Side-chain swaps in a minibinder against a Priestia diguanylate cyclase/phosphodiesterase

The target is a diguanylate cyclase/phosphodiesterase from Priestia, and the sequence used here may be one domain of it. The site lies across two of its helices and the neighbouring loops.

Target sequence: MLSMKDGLTGLNNRRSLDKQLEIEWKYARKEKEPLSFLLFDIDYFKAYNDTYGHIQGDECLKEVANIAKSLVFDESAFVARYGGEEFGILLPRANQYEAIKMAEAIRQQVEQRAIIHQASDVFKCVTISVGIMTVVPSENIQLISIVHGADQALYEAKRTGRNRISVYSHHKEADSNV

Starting minibinder, 77 residues: SESPEALMKRIAERVVRAFKEAKTKEESKRLLDEGYMELERILRERGVPEAEIRKQVANAYLIIVKGLKEVQAAKRQ

The predicted pose of the binder on its target:
């Protein structure tokens, strides 16, 4: 039997989140409800491990996981370790504003924990960057697009300075010259 | 006048109290949404910078989540 949990953090693993996304996608499409997906990454985590060692890196991952779990109160929400330093949160029946509020609370709490990170260029503490995509699934939208959109938004958050949230946009005209 | 932090706390605490009496998940979601929208509206009307509004909404979120978890724990007794 394959594990559904990440052994380090106790969060769901990527496999279980991908399965849950399929389930929630079909339900949200049938009910015409919004579905939000947050993807976030620990800023400069490779440098953190290079500076403090992998044991301290594992403790950092556990701290970030605990913060994310503590700020999710909806029992239908699905929190997972998506990759090495990457986390995913699936929010059924959550619109974009609800997703942004949760993401900002998590980002702020990670920053306020003030975990020392001497190799972080700008922040001197551990921070996260967050990408968000919200859709109301339909037959014209493929499931994979919510993952790709969140990933593109995460990339944008990192590109524009890290320690911030970015929301997926079909066009970047409103954001392009800032 | 009332500081952005004091307003945030007042609204967040009001939402938590109302949640204790909510009968459905739909009512609870409405109360949450209305609370956040009220906080944002008032701060925006006062000219508070958007970055500070986001910070206060995140702080309200923290208070509300803590309160909601306490209510859920009490209902399981």
């Amino acid at each position: 039997m394959l594990s559904m949990k990440d052994g380090l953090t106790g969060l769901n693993n990527r496999r279980s989140l991908d399965k849950q996304l399929e389930i929630e996608w079909k339900y949200a499409r049938k009910e015409k409800e919004p579905l939000s997906f947050l993807l976030f990454d620990i800023d400069y985590f490779k440098a953190y491990n290079d500076t403090y060692g992998h044991i301290q890196g594992d403790e950092c991952l556990k701290e970030v996981a605990n913060i994310a779990k503590s700020l999710v109160f909806d029992e239908s929400a699905f929190v997972a370790r998506y990759g090495g330093e990457e986390f995913g949160i699936l929010l059924p029946r959550a619109n974009q504003y609800e997703a942004i509020k949760m993401a900002e609370a998590i980002r702020q709490q990670v920053e306020q924990r003030a975990i020392i990170h001497q190799a972080s260029d700008v922040f001197k503490c551990v921070t996260i960057s967050v990408g968000i995509m919200t859709v109301v699934p339909s037959e014209n939208i493929q499931l994979i697009s919510i993952v790709h959109g969140a990933d593109q938004a995460l990339y944008e958050a990192k590109r524009t300075g890290r320690n911030r949230i970015s929301v997926y946009s079909h066009h970047k005209e409103a954001d392009s010259n800032v | 006048s009332e500081s952005p932090e004091a307003l945030m706390k007042r609204i967040a605490e009001r939402v938590v109290r109302a949640f204790k009496e909510a009968k459905t998940k739909e009512e609870s979601k409405r109360l949450l949404d209305e609370g956040y929208m009220e906080l944002e509206r008032i701060l925006r009307e006062r000219g508070v910078p958007e970055a500070e509004i986001r910070k206060q909404v995140a702080n309200a979120y923290l208070i509300i989540v803590k309160g909601l978890k306490e209510v859920q724990a009490a209902k399981r007794q």

The middle of the target's site is hydrophobic, made of L71, F73, M102 and A105. Around it runs a more polar rim that includes D74, E75, Y97, E98, K101, E104, Q108 and Q109. The binder meets this surface with its second and third helices. Each trial makes one swap in the template, meaning the best design so far, and is compared with it. All structures and binding effects here are computed, and it would take experiments to confirm them.

Trial 1, L32→R in the binder's second helix, is predicted to improve binding. The leucine only grazes target F73, whereas the arginine lies against it, and binder K55 picks up a contact with target Q108. The longer side chain probably reaches the ring more easily while leaving its charged tip near water. This variant becomes the template.

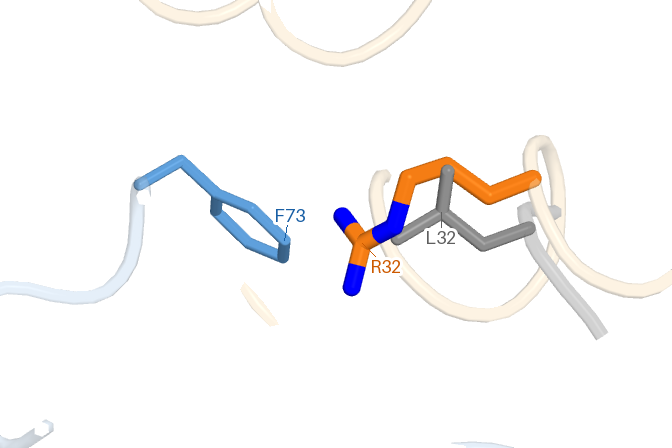
The L32→R swap beside target F73, with the old side chain in gray, the new one in orange and the target in blue. Each close-up shows one of several predicted models, with close polar atoms joined by dashes; some don't hold up in repeat predictions, and the text doesn't count them.

In trial 2, K69→Y in the third helix is predicted to impair binding. The binder's lysine hydrogen-bonds to the backbone of target K69, S70 and V72 and rests against F73. Tyrosine keeps only the V72 bond and the F73 contact. A flexible amine can presumably serve a cluster of backbone carbonyls better than a hydroxyl on a rigid ring.

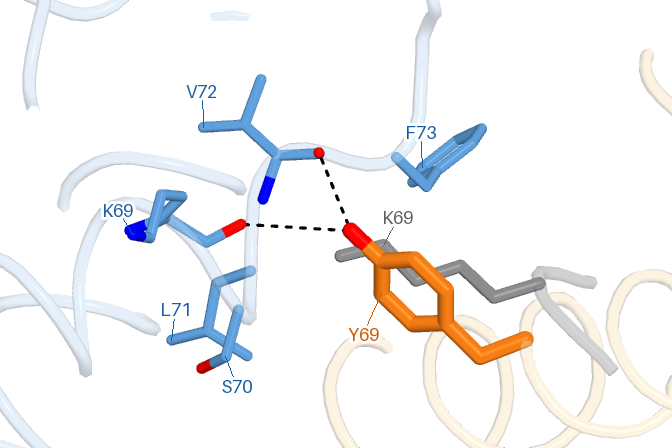
Binder K69→Y with target K69, S70, L71, V72 and F73.

Trial 3 makes Y61→F in the third helix, and the prediction is impaired binding. The tyrosine sits among target L71, K101, M102 and A105, with a hydrogen bond to the L71 backbone. Phenylalanine keeps those neighbours and adds F73, but has no hydroxyl to make the bond. The extra packing apparently cannot replace that polar anchor.

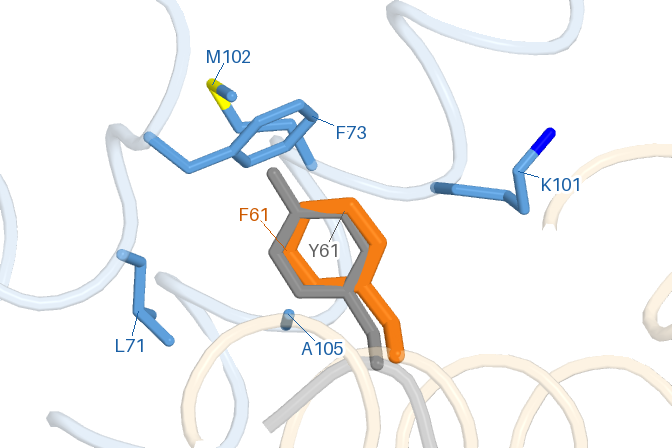
Y61→F among target L71, F73, K101, M102 and A105.

E40→M, in the second helix, is trial 4 and is predicted to impair binding. Glutamate both leans on target Y97 and hydrogen-bonds to it, while methionine only leans on it. This part of the rim seems to reward a polar partner.

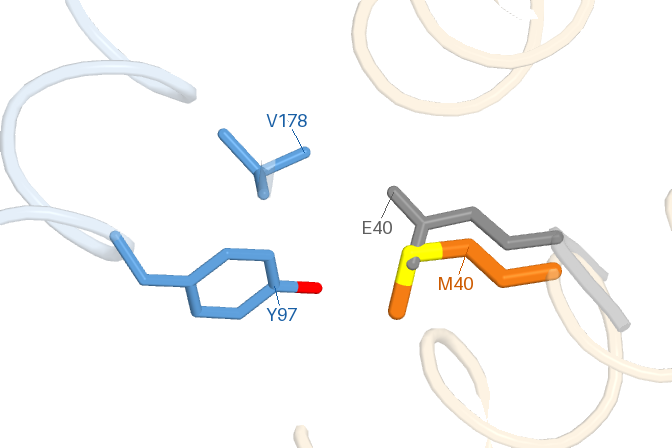
E40→M shown with target Y97.

Trial 5, A58→K in the third helix, is predicted to impair binding severely. The alanine fits against target E104 and A105, and with lysine the binder cannot be placed reliably at all. There are thus no new contacts to interpret, but a long side chain plausibly has no room where the helices come so close.

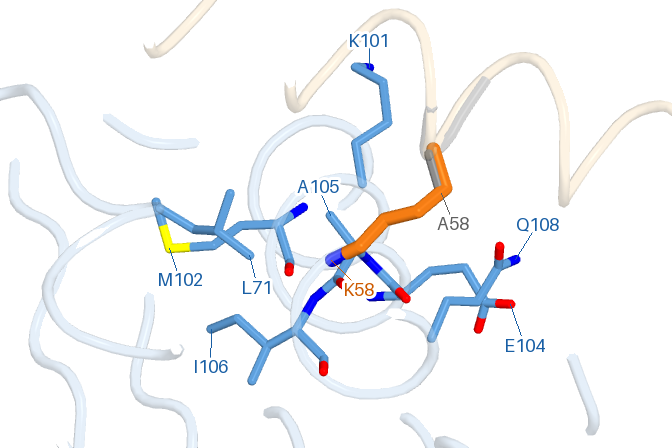
A58→K laid onto the template's pose, near target K101, E104, A105 and Q108.

With D33→N in the second helix, trial 6 is predicted to improve binding greatly. The aspartate holds a negative charge close to target E98. Asparagine, nearly the same size but neutral, hydrogen-bonds to E98 and packs against it, so a repulsion has probably become an attraction. Nearby, binder K29 gains contact with E98 and a bond to the target R93 backbone, and binder M37 meets target Y97. The swap is carried forward.

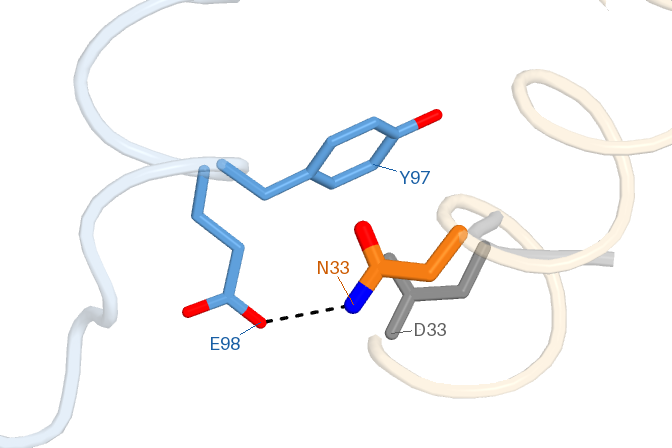
D33→N beside target Y97 and E98.

Trial 7 changes the same position again, N33→Y, and is predicted to impair binding. Tyrosine keeps the interactions with target E98, adds a hydrogen bond to N95 and touches Y97. Across the interface, however, binder R54, L62 and K69 lose packing contacts, although I64 and K69 make new interactions. The larger ring may shift how the third helix sits.

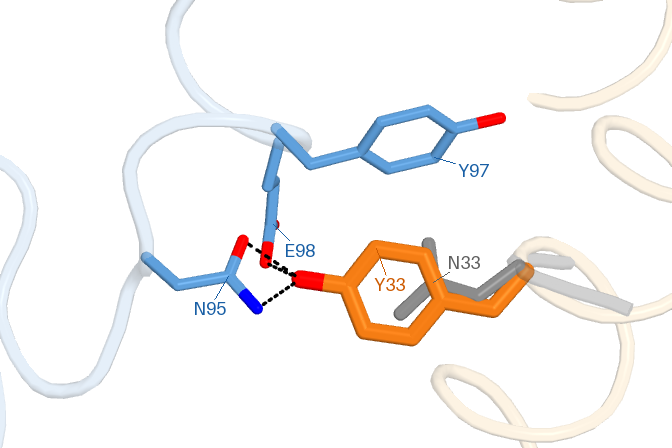
N33→Y with target N95, Y97 and E98.

In trial 8, R54→Y in the third helix is predicted to impair binding sharply. Arginine rests against target E104, and the tyrosine variant yields no trustworthy arrangement of the complex. A rigid ring may be hard to fit here, but the contacts do not explain so large a loss.

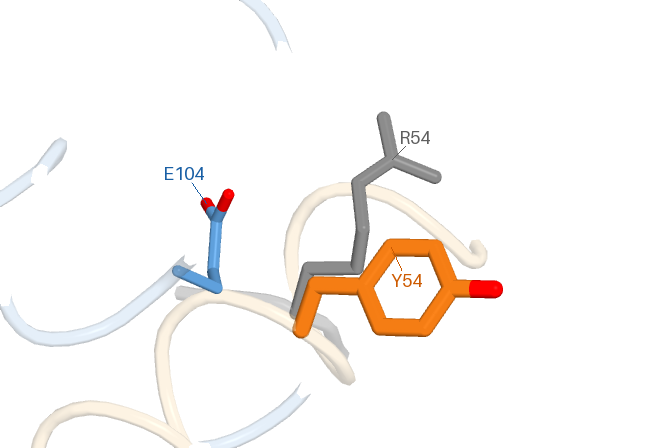
R54→Y next to target E104.

Impaired binding is also predicted for trial 9, R32→F. Both side chains pack against target F73, but with phenylalanine, binder K29 loses its contact with target E98 and binder R76 its salt bridge to target E75. Since arginine outranks both leucine and phenylalanine, the position may prefer flexible reach and a positive charge to plain hydrophobicity.

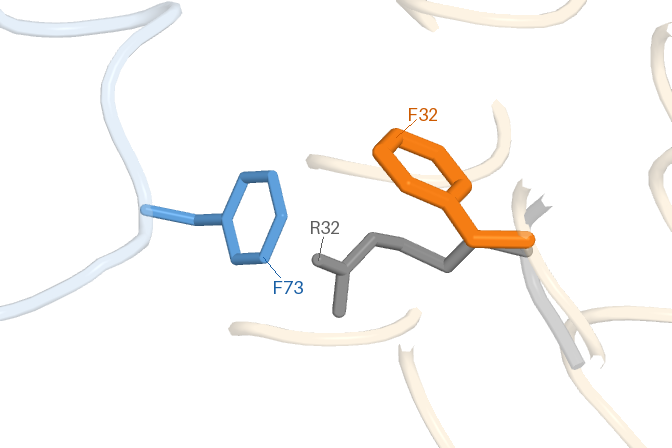
R32→F next to target F73.

Trial 10, Y61→W, is predicted to impair binding. Tryptophan preserves the hydrogen bond to the target L71 backbone, but trades packing against L71 for F73. Binder K29, R54 and L62 lose contacts, while I64 and K69 gain them. Taken with the phenylalanine result, this suggests that the pocket needs both a hydrogen-bond donor and a ring of tyrosine's size.

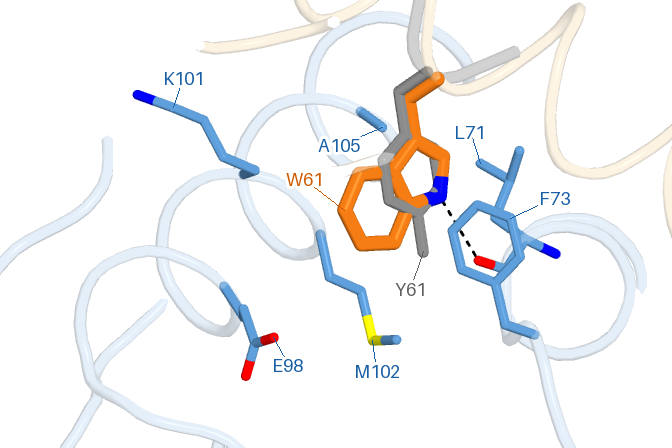
Y61→W among target L71, F73, K101, M102 and A105.

For A58→L, trial 11, binding is predicted to be greatly impaired. Leucine touches the same target residues as alanine does in this template, E104, A105 and Q108. The binder gains contacts around the target's F73 loop, but its K29, Y36 and M37 lose packing against target E98 and Y97. Bulk at position 58 probably tilts the binder, in keeping with the poor result for lysine.

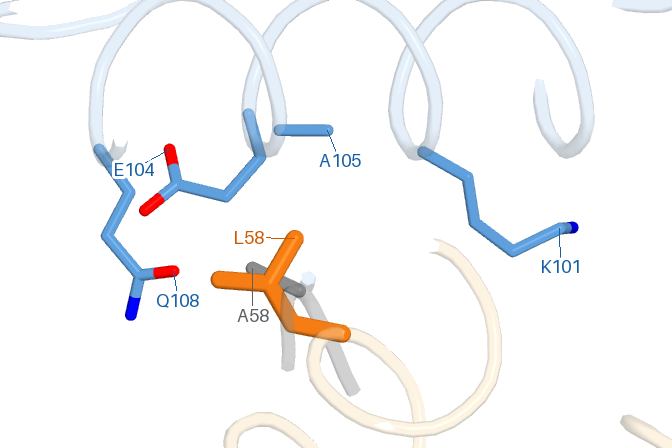
A58→L with target K101, E104, A105 and Q108.

Trial 12 reverses a charge at the end of the third helix, R76→E, and predicted binding is about unchanged. A salt bridge to target E75 gives way to two acids close together. That this costs so little may reflect an exposed, mobile helix end where water screens the charges. The template keeps arginine.

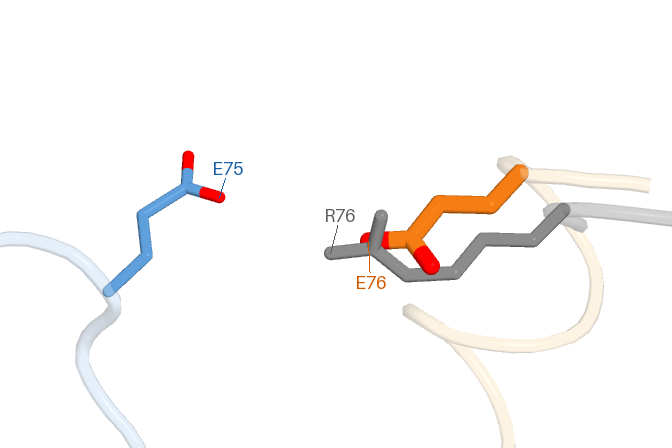
R76→E beside target E75.

L68→Y in the third helix, trial 13, is predicted to improve binding. Both residues lie against target F73, but tyrosine offers it an aromatic partner. Binder I64 now reaches F73 too, and binder K25 gains packing and a salt bridge with target D74. These gains seem to outweigh the loss of binder R54's contact with target E104 and of binder R76's salt bridge. The template now includes Y68.

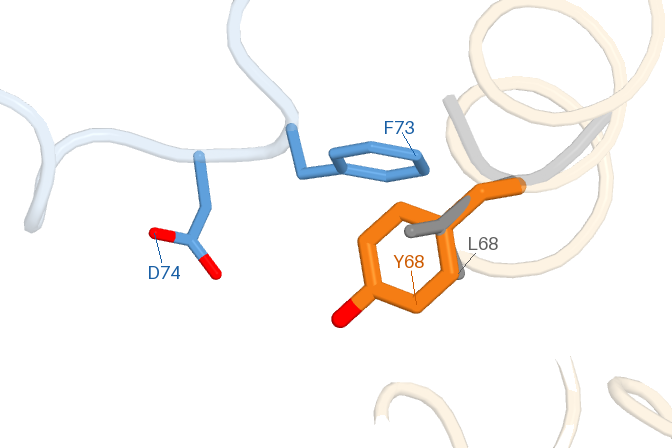
L68→Y with target F73 and D74.

In trial 14, L62→Q in the third helix leaves predicted binding much the same. Leucine packs against target Q109, whereas glutamine only brushes it and its neighbours. Hydrogen bonding to target Q108 passes from binder R54 to K55 and N59, which may compensate. The swap is not kept.

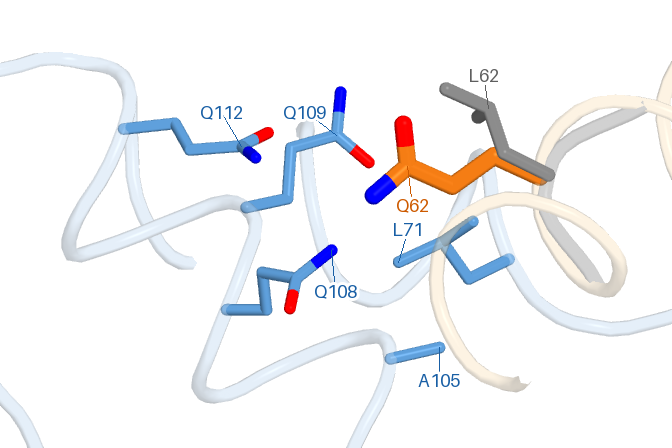
L62→Q near target L71, A105, Q108, Q109 and Q112.

Trial 15, R54→M, has no appreciable effect on predicted binding. A hydrogen bond from the binder's backbone to target Q108 is replaced by packing against E104. The arginine's charge therefore looks dispensable, and the earlier trouble with tyrosine more likely comes from shape. R54 stays in the template.

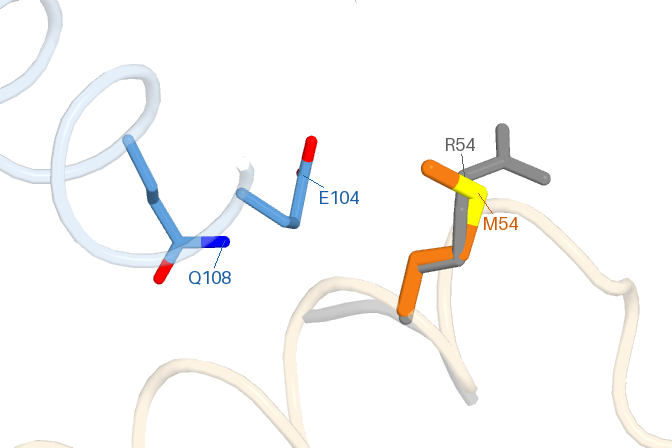
R54→M with target E104 and Q108.

Predicted binding also holds steady in trial 16, V65→I in the third helix. Valine sits against target L71 and F73, and isoleucine extends that contact to V72. There seems to be room for one more carbon but little reward for it, and valine is retained.

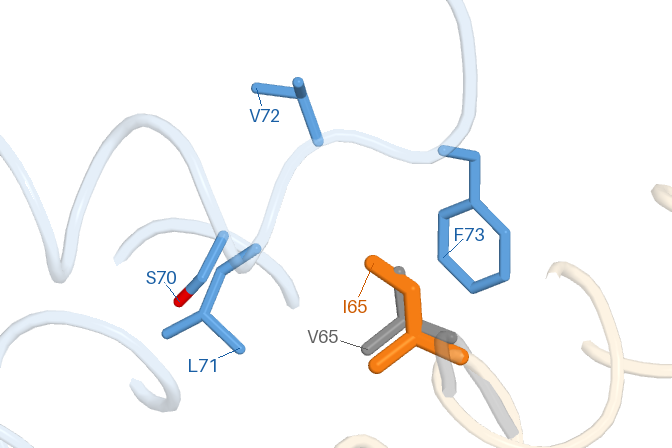
V65→I beside target S70, L71, V72 and F73.

Trial 17, K25→N in the second helix, is predicted to leave binding about where it is. Lysine forms salt bridges with target D74 and E75, while asparagine scarcely reaches D74. As at position 76, pairing with this acidic loop appears to contribute little. The template is unchanged.

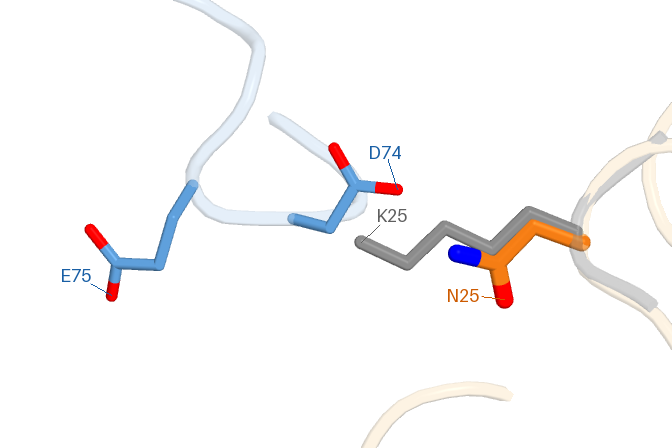
K25→N near target D74 and E75.

In trial 18, V65→F is predicted to impair binding heavily. Phenylalanine keeps target L71 and F73 and adds S70 and V72, and binder R54 regains target E104. Yet binder K25 loses its hold on target D74, and binder N33 its packing against target E98. A space that accepts valine or isoleucine is probably too shallow for a ring, which may push the second helix out of place.

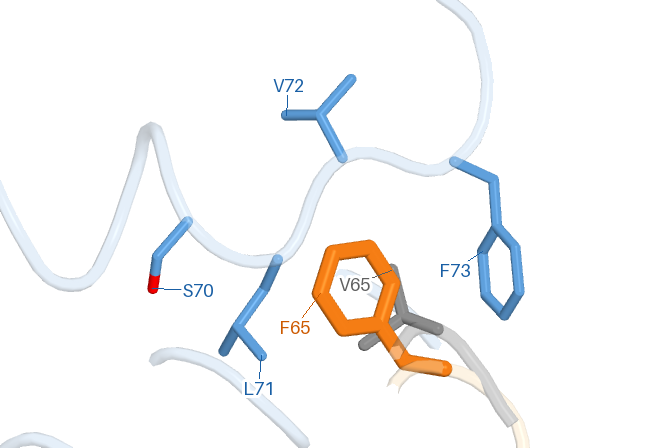
V65→F beside target S70, L71, V72 and F73.

The best design overall is the template from trial 13, carrying L32→R + D33→N + L68→Y. Together these swaps are predicted to improve binding greatly over the start, and the interface is modelled with confidence.

Final sequence: SESPEALMKRIAERVVRAFKEAKTKEESKRLRNEGYMELERILRERGVPEAEIRKQVANAYLIIVKGYKEVQAAKRQ

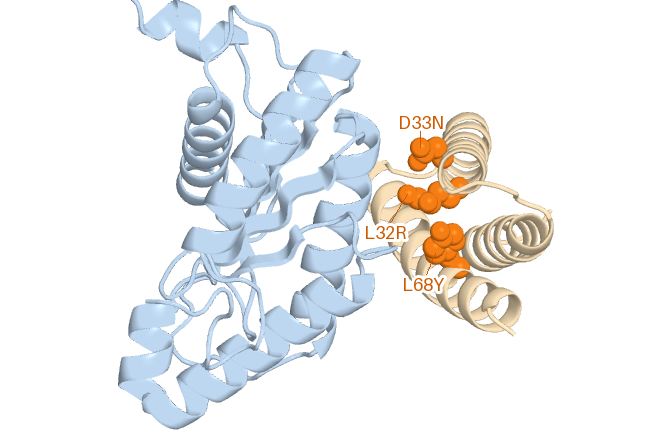
The whole final complex, with the target in pale blue, the binder in pale orange and the side chains that differ from the start as orange spheres.

The predictions favor a binder that covers the target's hydrophobic middle closely without overfilling it. On the binder's third helix, that means tyrosine at 61 to fill the pocket and bond to the target L71 backbone, alanine at 58, valine or isoleucine at 65, and lysine at 69 to engage the backbone of target S70 and V72. Target F73 is best flanked, among the residues tried, by binder Y68 and R32. On the second helix, the predictions favor a compact, neutral hydrogen-bonding residue at 33 opposite target E98, and glutamate at 40 opposite target Y97.

Binder positions 25, 62 and 76 tolerate the swaps tried, and 54 accepts either of the flexible side chains arginine and methionine. What the predictions disfavor most is an acid at 33, a large side chain at 58, or an aromatic ring at 54 or 65. Extra contacts from a bigger residue are a poor guide on this surface, because they often come with losses elsewhere in the interface.